Designing an antibody against YaaA

The target was the S4 domain-containing protein YaaA, from the Terrabacteria group.

Target sequence: MEKITTEYITLQQFLKFSGIAQTGGEAKIFVKEKEIYVNDEKENRRGRKLYPGDKVKVDGKTFEVL

Starting antibody Fv, numbered sequentially along each chain: VH: QVQLQESGPGLVKPSQTLSLTCTVSGYSITSGYVWNWIRQHPGKGLEWIGYIRRSGSTNYNPSLKSRVTISRDTSKNQFSLKLSSVTAADTAVYYCARDTLKSWYWGQGTLVTVSS VL: DVVMTQSPLSLPVTLGQPASISCRSSQSLVNGYVAALVEWFQQRPGQSPRLLIYGTSSRASGVPDRFSGSGSGTDFTLKISRVEAEDVGVYYCYQSLQIPFTFGQGTKLEIK

Backbone model:
Amino acid sequence: MEKITTEYITLQQFLKFSGIAQTGGEAKIFVKEKEIYVNDEKENRRGRKLYPGDKVKVDGKTFEVL
Amino acid sequence: QVQLQESGPGLVKPSQTLSLTCTVSGYSITSGYVWNWIRQHPGKGLEWIGYIRRSGSTNYNPSLKSRVTISRDTSKNQFSLKLSSVTAADTAVYYCARDTLKSWYWGQGTLVTVSS
Amino acid sequence: DVVMTQSPLSLPVTLGQPASISCRSSQSLVNGYVAALVEWFQQRPGQSPRLLIYGTSSRASGVPDRFSGSGSGTDFTLKISRVEAEDVGVYYCYQSLQIPFTFGQGTKLEIK
Repeated sequence: MEKITTEYITLQQFLKFSGIAQTGGEAKIFVKEKEIYVNDEKENRRGRKLYPGDKVKVDGKTFEVL
Repeated sequence: QVQLQESGPGLVKPSQTLSLTCTVSGYSITSGYVWNWIRQHPGKGLEWIGYIRRSGSTNYNPSLKSRVTISRDTSKNQFSLKLSSVTAADTAVYYCARDTLKSWYWGQGTLVTVSS
Repeated sequence: DVVMTQSPLSLPVTLGQPASISCRSSQSLVNGYVAALVEWFQQRPGQSPRLLIYGTSSRASGVPDRFSGSGSGTDFTLKISRVEAEDVGVYYCYQSLQIPFTFGQGTKLEIK
């Protein structure tokens, strides 16, 4: 039985897709500058993989990855 | 375990500055999260005032921005609210709060009445 | 500003009966990749608010399973399957998509 590939976005992509960052350069800065938590775990790595259902809080804003 | 408690005068005269302090125990305000002030008008709903981040930077409700300052004293693990030029419309119960995804920690609230 | 509109504003309920509270946002809280989430708070008489539902549909710790949340986009719902006397109070929905963060007007639940 073949393994189903899981689709994800990175934290850097999330910051752009959510509208928090307008550019990749902003997203790179914001990953370090903002109070970011993934499922209540502090996160500061722009390459962090986010899967559907993950919940992200950025400076009090709360999102779900679809 | 994390506890927040508001303190400050309960009566303020019109045109003066309302000043409140939130004392935090069980977590350092410089370790993470955002630290909110929220108020509740008599017989009305809740209004978010603003927050301060662990870095000391702030965001405010635009409706109050010209009159609001949120600051902190990291040595006392406290953050504070100043609201200038108050009127009767600023009479409310004032809360401090810290939010996480799964939990919110609220102070007990303090009533501030603006009256001559 | 995102306006959160609750309905009804006053909700008299018979003990043991279900209750439902609606919250509508003035802007969609979804795009193709992410959704903003809605929180529900309960405020019992004389108490501070407490988190009841987080992430639109998840119960906070210590919240009885008779409480449930649902919704997406602009329409969100809090349901109580069987109202108990301790459920008296005011319920608020809350958005944190955009500053200023905003609450609904509140729904006062009463036992009739």

All structures and binding outcomes described here were predicted by a computational model, not measured.

The first variant changed heavy-chain Gly32 to Ala in CDR-H1 and heavy-chain Tyr51 to Trp in CDR-H2. The glycine had only grazed target Glu35 and Tyr37, while the tyrosine had packed against target Asp59 and hydrogen-bonded to its backbone. The variant ranked higher than the start and became the current lead. Both new residues kept the old contacts. A broader ring may cover Asp59 better, and alanine may stiffen the loop, but neither mutation could be credited separately.

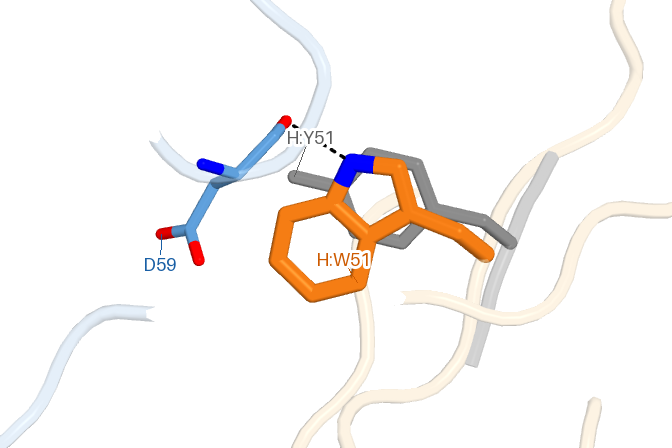
Heavy-chain Tyr51 to Trp beside target Asp59, with the old side chain in gray, the new one in orange and the target in blue. Throughout, dashed lines are the polar contacts of just the one model drawn; a bond that most other predictions lack is treated as absent in the text.

The second variant changed light-chain Gly32 to Tyr and Tyr33 to Met, both in CDR-L1. Gly32 had brushed target Leu66, and Tyr33 had rested on target Phe17 while making a backbone hydrogen bond with Leu66. Predicted affinity was about the same, so the current lead stayed. Tyr32 settled on Phe17, and Met33 kept the old contacts while reaching target Glu2, Lys3 and Ile4. Touching more of the target brought no evident benefit.

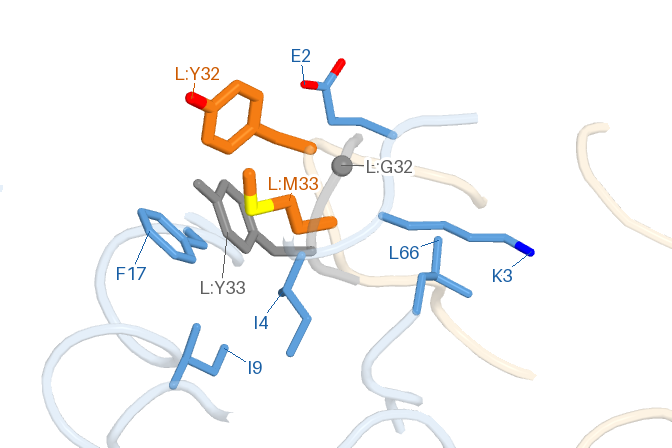
Light-chain Gly32 to Tyr and Tyr33 to Met near target Glu2, Lys3, Ile4, Phe17 and Leu66.

Light-chain Tyr33 to Met was then tried alone, again replacing the ring on target Phe17. It ranked level with the current lead and was not kept. Methionine packed on target Ile9 and Phe17 and preserved the backbone bond with Leu66. A flexible hydrophobic side chain apparently served as well as an aromatic one.

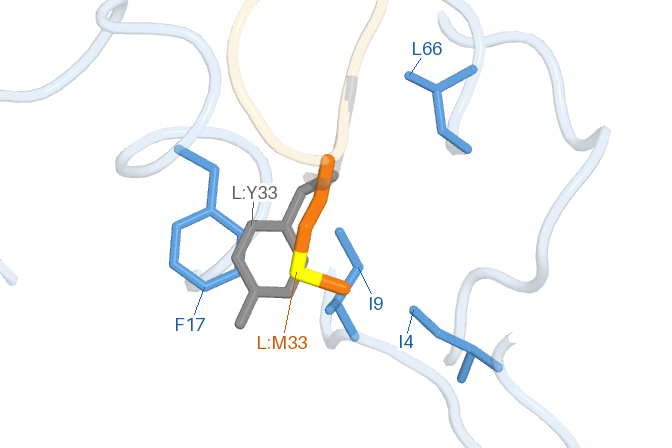
Light-chain Tyr33 to Met with target Ile4, Ile9, Phe17 and Leu66.

Next came heavy-chain Arg53 to Glu in CDR-H2. The arginine had formed a salt bridge with target Asp59 and packed on Glu35, though it lay near the positive charge of target Lys34. Predicted affinity was far lower, and the model could not place the antibody with confidence. Reversing the charge probably replaced attraction to these acidic residues with repulsion.

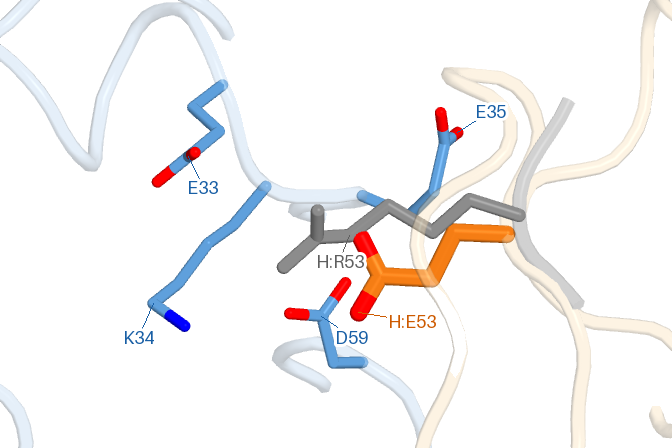
Heavy-chain Arg53 to Glu, overlaid on the earlier design's pose, near target Glu33, Lys34, Glu35 and Asp59.

Heavy-chain Lys102 to Tyr in CDR-H3 was paired with light-chain Leu37 to Ile in CDR-L1. The lysine's backbone had hydrogen-bonded to target Asp40, and the leucine had lain across target Lys55, Thr62, Phe63 and Glu64. This pair ranked lower than the current lead. Tyr102 packed on target Asn39 and Asp40 and bonded to the Asn39 backbone, while Ile37 packed only on Thr62. Losing a positive charge near Asp40, reduced packing, or both could have been responsible.

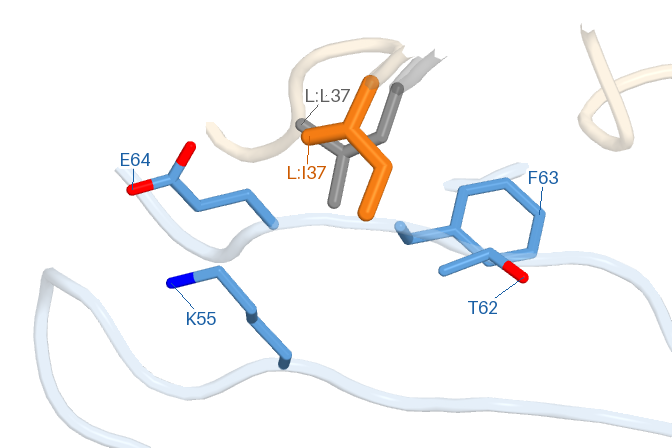
Light-chain Leu37 to Ile with target Lys55, Thr62, Phe63 and Glu64.

Heavy-chain Arg53 to Asp again replaced the salt-bridge partner of target Asp59. The variant ranked far lower. Aspartate found no stable contact, and the changes spread: heavy-chain Tyr33 lost its backbone hydrogen bond to target Tyr37, and heavy-chain Val34 came off target Glu35. As with glutamate, a negative charge seemed poorly suited to this acidic patch.

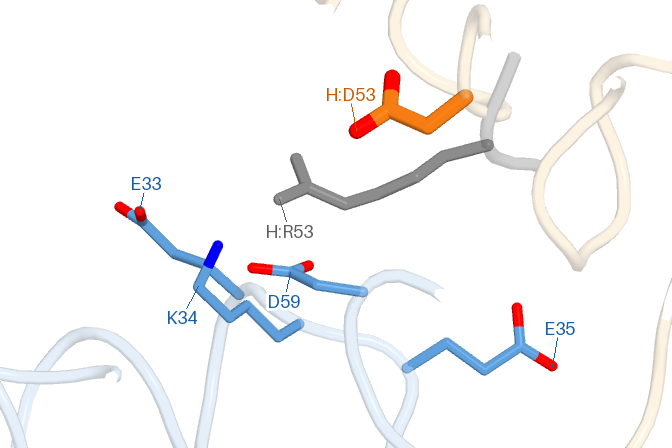
Heavy-chain Arg53 to Asp near target Glu33, Lys34, Glu35 and Asp59.

In CDR-L3, light-chain Leu97 to Tyr replaced a side chain that packed on target Phe63. Predicted affinity was higher, making this the current lead. Tyrosine also packed on Phe63, and neighboring light-chain Ser96 gained a backbone-to-backbone hydrogen bond with target Thr62. The loop may have sat better against this target strand, although an aromatic ring was not necessarily the reason.

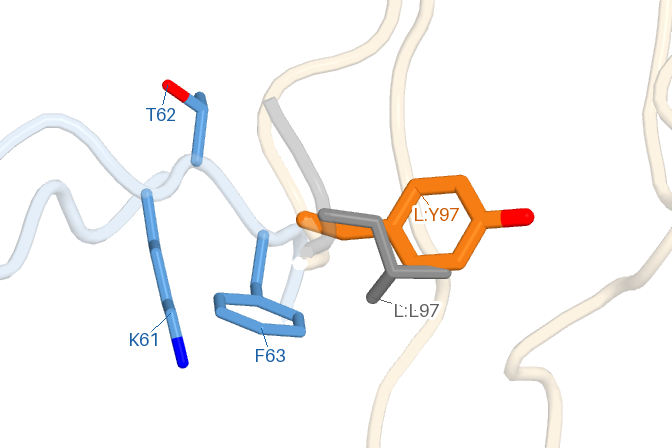
Light-chain Leu97 to Tyr with target Lys61, Thr62 and Phe63.

The next variant combined heavy-chain Arg53 to Tyr with light-chain Gly55 to Asp in CDR-L2. In the current lead, the arginine bonded to the backbone of target Glu33 as well as contacting Glu35 and Asp59, while the glycine only skimmed target Lys55. Predicted affinity was much lower, and no reliable binding arrangement emerged. Tyrosine cannot form the salt bridge, which was a plausible cause, but Asp55 may also have contributed.

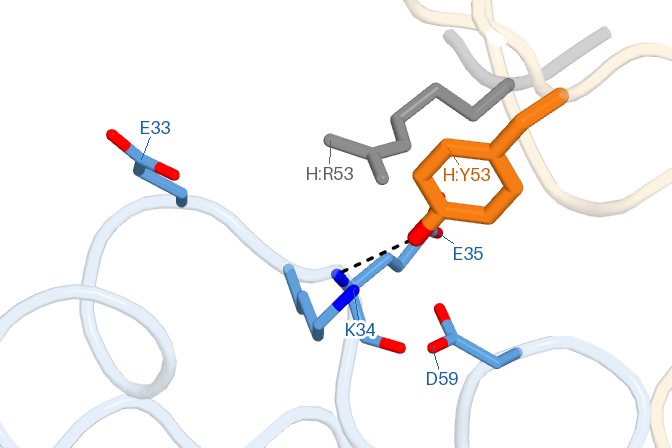
Heavy-chain Arg53 to Tyr near target Glu33, Lys34, Glu35 and Asp59.

Light-chain Gly32 to Tyr was then tested by itself, at the position that had made only glancing contact with target Leu66. The ranking was essentially unchanged, and the current lead stood. This time the ring packed on target Lys3. The position seemed to offer room for bulk without a fixed pocket to reward it.

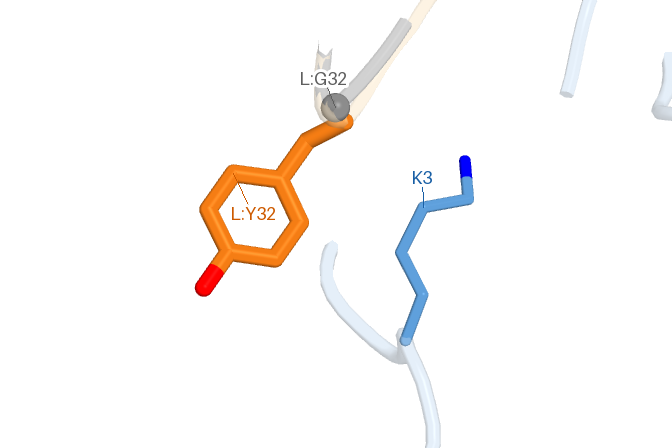
Light-chain Gly32 to Tyr beside target Lys3.

Heavy-chain Val34 to Thr in CDR-H1 came together with heavy-chain Arg53 to Tyr. Both original residues had contacted target Glu35 and Asp59, valine through packing and arginine partly through charge. The variant ranked far below the current lead, and its placement on the target was uncertain. Losing arginine was again a likely cause, leaving the effect of the more polar threonine unresolved.

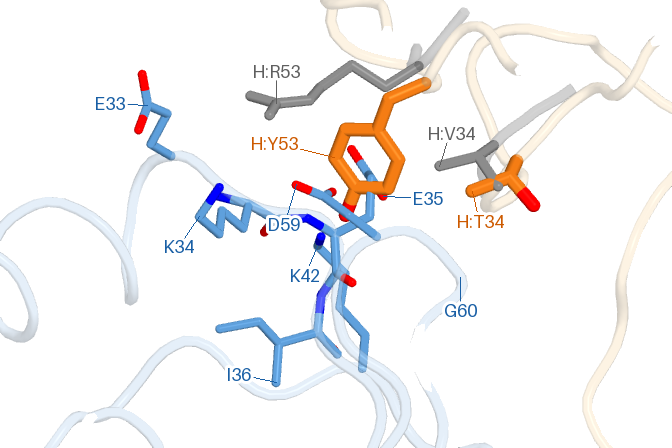
Heavy-chain Val34 to Thr and Arg53 to Tyr, overlaid on the earlier design's pose, near target Glu33, Lys34, Glu35 and Asp59.

Another variant joined light-chain Gly32 to Tyr with light-chain Tyr97 to Lys. The glycine had lain lightly against target Leu66, and the tyrosine had packed on target Phe63. It ranked higher, and both mutations entered the current lead. Tyr32 packed on target Phe17, while light-chain Tyr33 gained contact with target Glu2, Lys3 and Ile4. Lys97 still packed on Phe63, presumably through its hydrocarbon stem, although light-chain Ser96 lost some hydrogen bonding to target Thr62. Since Tyr32 alone had made no difference, the gain probably came from Lys97 or from the combination.

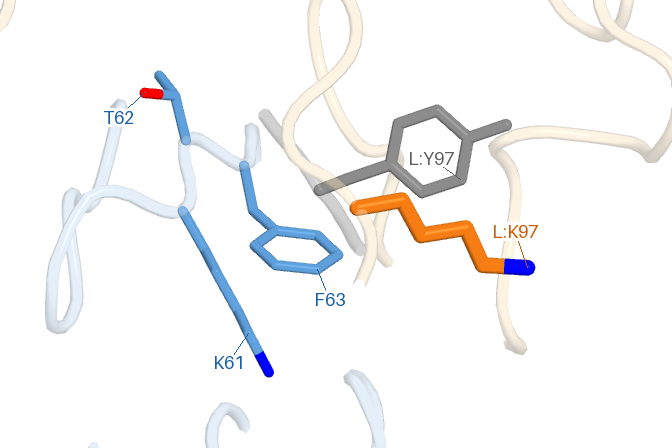
Light-chain Tyr97 to Lys with target Lys61, Thr62 and Phe63.

Light-chain Tyr32 to Arg was tried with light-chain Gln98 to Phe in CDR-L3. The tyrosine had rested on target Phe17, and the glutamine had hardly reached target Lys61. Predicted affinity was lower. Arg32 merely brushed target Leu66, Phe98 made no lasting contact, and light-chain Tyr33 withdrew from target Glu2, Lys3 and Ile4. Weaker CDR-L1 packing may explain the drop, though a cost from Phe98 could not be excluded.

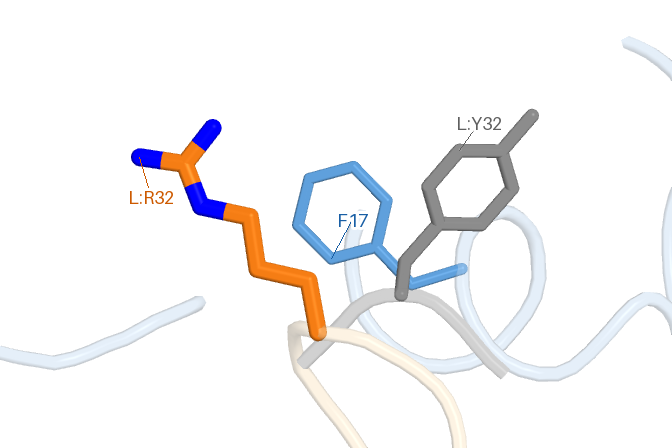
Light-chain Tyr32 to Arg near target Phe17.

Light-chain Ala35 to Leu and Gly55 to Tyr enlarged two small residues. The alanine, in CDR-L1, had packed on target Leu66 and shared a backbone hydrogen bond with Glu64, while the glycine had sat at the edge of target Lys55. The result ranked far lower. Leu35 kept alanine's contacts, and Tyr55 hydrogen-bonded to target Asp40 and packed on Lys55 and Thr62. However, heavy-chain Leu101 lost its contacts with target Asn39 and Lys55 and its backbone bond to Asp40. The new ring may have displaced CDR-H3, though Leu35 was not tested separately.

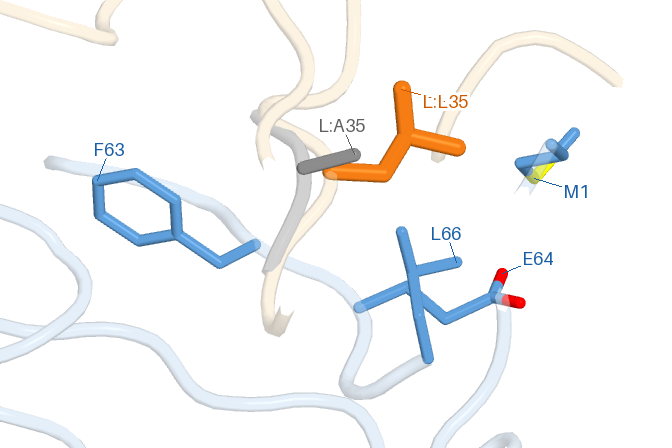
Light-chain Ala35 to Leu with target Met1, Phe63, Glu64 and Leu66.

Heavy-chain Tyr33 to Asn in CDR-H1 was combined with light-chain Leu37 to Val. The tyrosine had packed on target Tyr37 and made backbone hydrogen bonds to it and Glu35. The leucine had spanned target Lys55, Thr62, Phe63 and Glu64, with a backbone bond to Thr62. Predicted affinity stayed about level, and the current lead was retained. Asn33 kept its packing and bond with Tyr37, and Val37 kept both with Thr62. Those remaining contacts apparently sufficed, which cast doubt on reduced packing as the cause of the earlier drop with Ile37.

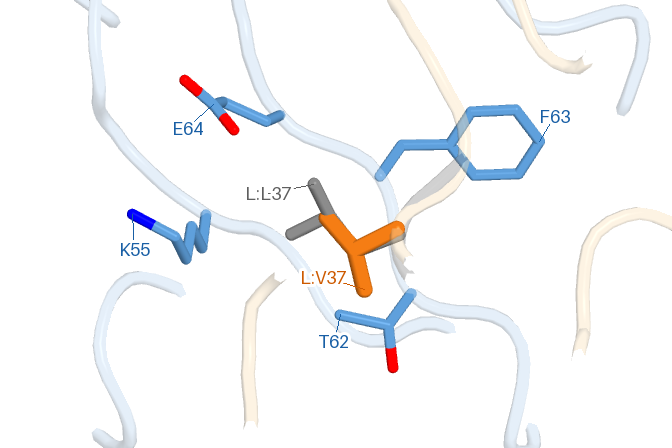
Light-chain Leu37 to Val with target Lys55, Thr62, Phe63 and Glu64.

The following variant changed light-chain Ala36 to Val in CDR-L1 and Ser96 to Ile in CDR-L3. Alanine had packed on target Phe63, and serine had hydrogen-bonded to the backbone of target Thr62. It ranked much lower, with no dependable pose for the complex. Isoleucine lacks serine's hydroxyl, and either branched side chain could have crowded the target strand.

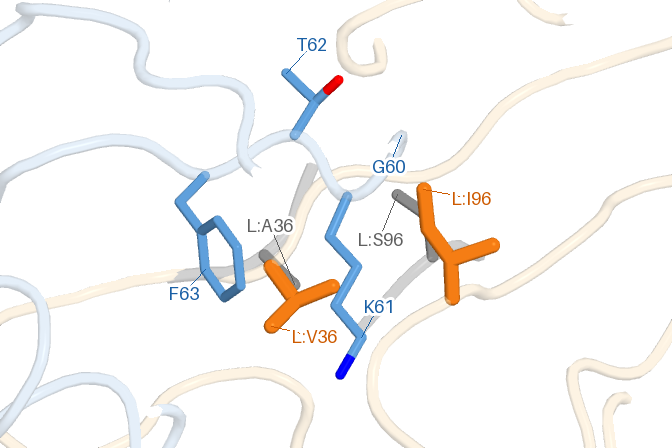
Light-chain Ala36 to Val and Ser96 to Ile near target Gly60, Lys61, Thr62 and Phe63.

Heavy-chain Ala32 to Glu altered a residue just within reach of target Glu35 and Tyr37. The variant ranked alongside the current lead and was not carried forward. Glutamate packed on Tyr37, and heavy-chain Asp99 added packing on target Lys57. This peripheral position probably left the charge exposed enough to be tolerated.

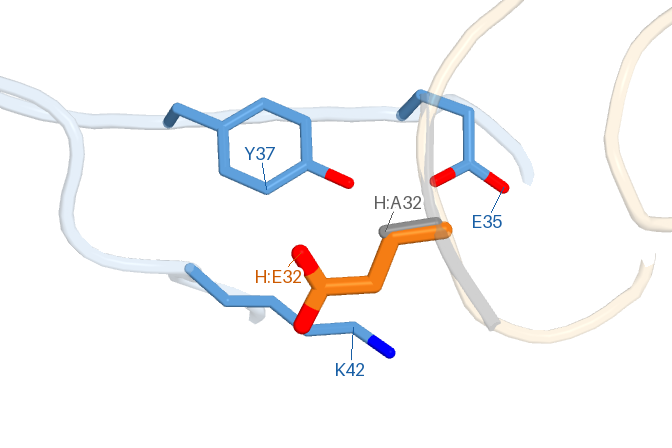
Heavy-chain Ala32 to Glu near target Glu35, Tyr37 and Lys42.

Light-chain Ala36 to His replaced the small methyl group lying against target Phe63. Predicted affinity was lower than for the current lead. Histidine still packed on Phe63, but light-chain Lys97 no longer did. The larger ring seemed to compete with Lys97 for limited space.

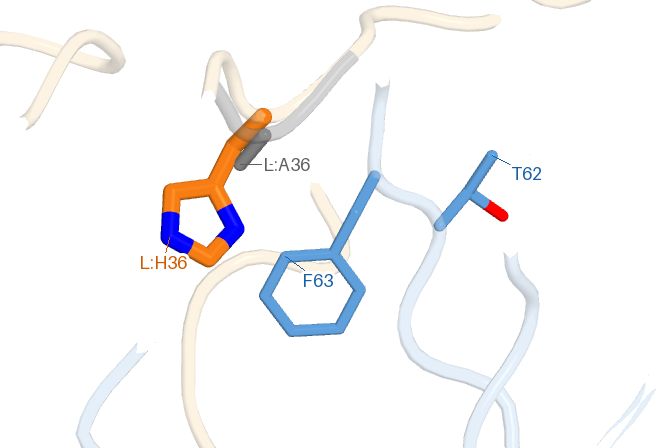
Light-chain Ala36 to His with target Thr62 and Phe63.

Heavy-chain Arg53 to Lys was paired with light-chain Gly55 to Asp. Arginine had packed on target Glu35 and formed the salt bridge with Asp59, while glycine had scarcely met target Lys55. The variant ranked far lower. The new lysine formed salt bridges with target Glu33 and Asp59 but no longer packed on Glu35, and Asp55 only grazed target Lys55 and Thr62. Heavy-chain Tyr33 and Leu101 lost their backbone bonds to target Tyr37 and Asp40, respectively. Keeping the positive charge was therefore insufficient in this pair: arginine's shape may matter, or Asp55 may have disturbed CDR-H3.

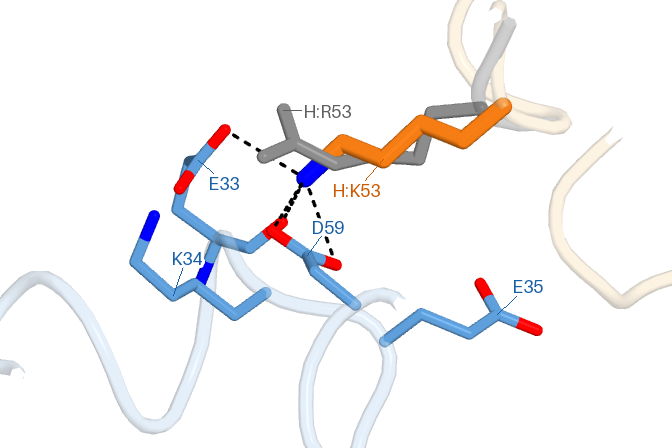
Heavy-chain Arg53 to Lys with target Glu33, Lys34, Glu35 and Asp59.

The best design overall carried heavy-chain Gly32 to Ala and Tyr51 to Trp, together with light-chain Gly32 to Tyr and Leu97 to Lys, the latter by way of tyrosine. It ranked far higher than the start, and its interface was predicted with confidence.

Final sequences: VH: QVQLQESGPGLVKPSQTLSLTCTVSGYSITSAYVWNWIRQHPGKGLEWIGWIRRSGSTNYNPSLKSRVTISRDTSKNQFSLKLSSVTAADTAVYYCARDTLKSWYWGQGTLVTVSS VL: DVVMTQSPLSLPVTLGQPASISCRSSQSLVNYYVAALVEWFQQRPGQSPRLLIYGTSSRASGVPDRFSGSGSGTDFTLKISRVEAEDVGVYYCYQSKQIPFTFGQGTKLEIK

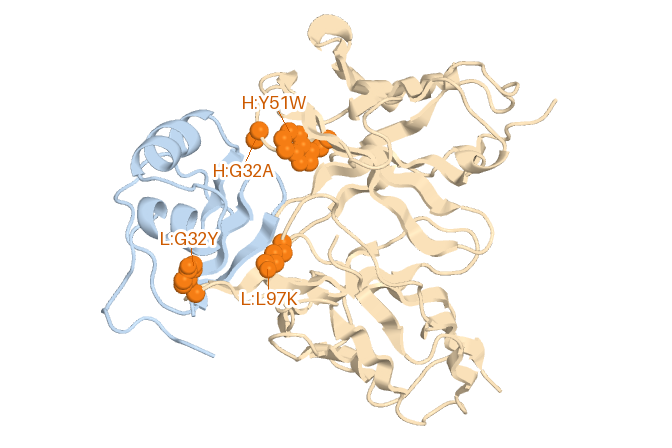
The final complex, with the target in pale blue, the antibody in pale orange and the side chains that differ from the start as orange spheres.

On the heavy-chain side, the predictions favored positive charge facing target Glu35 and Asp59, supplied by Arg54 and Arg53, with Val34 and Trp51 packing nearby. Every variant lacking Arg53 ranked far lower, though only the acidic replacements were tested alone. Heavy-chain Tyr33 lay on target Tyr37, heavy-chain Asp99 paired with target Lys57, and the backbone of heavy-chain Leu101 and Lys102 held target Asp40.

On the light-chain side, they favored backbone hydrogen bonds from Leu37, Ala35 and Tyr33 to target Thr62, Glu64 and Leu66, with aromatic or hydrophobic side chains at light-chain positions 32 to 34 around target Phe17. Near target Thr62 and Phe63, the preferred light-chain arrangement was a small residue at 36, serine at 96 and lysine at 97, the last alongside Tyr32. The predictions argued against acids at heavy-chain 53 and bulk at light-chain 36. Replacing light-chain Gly55 also looked risky, although it was only ever changed along with another residue.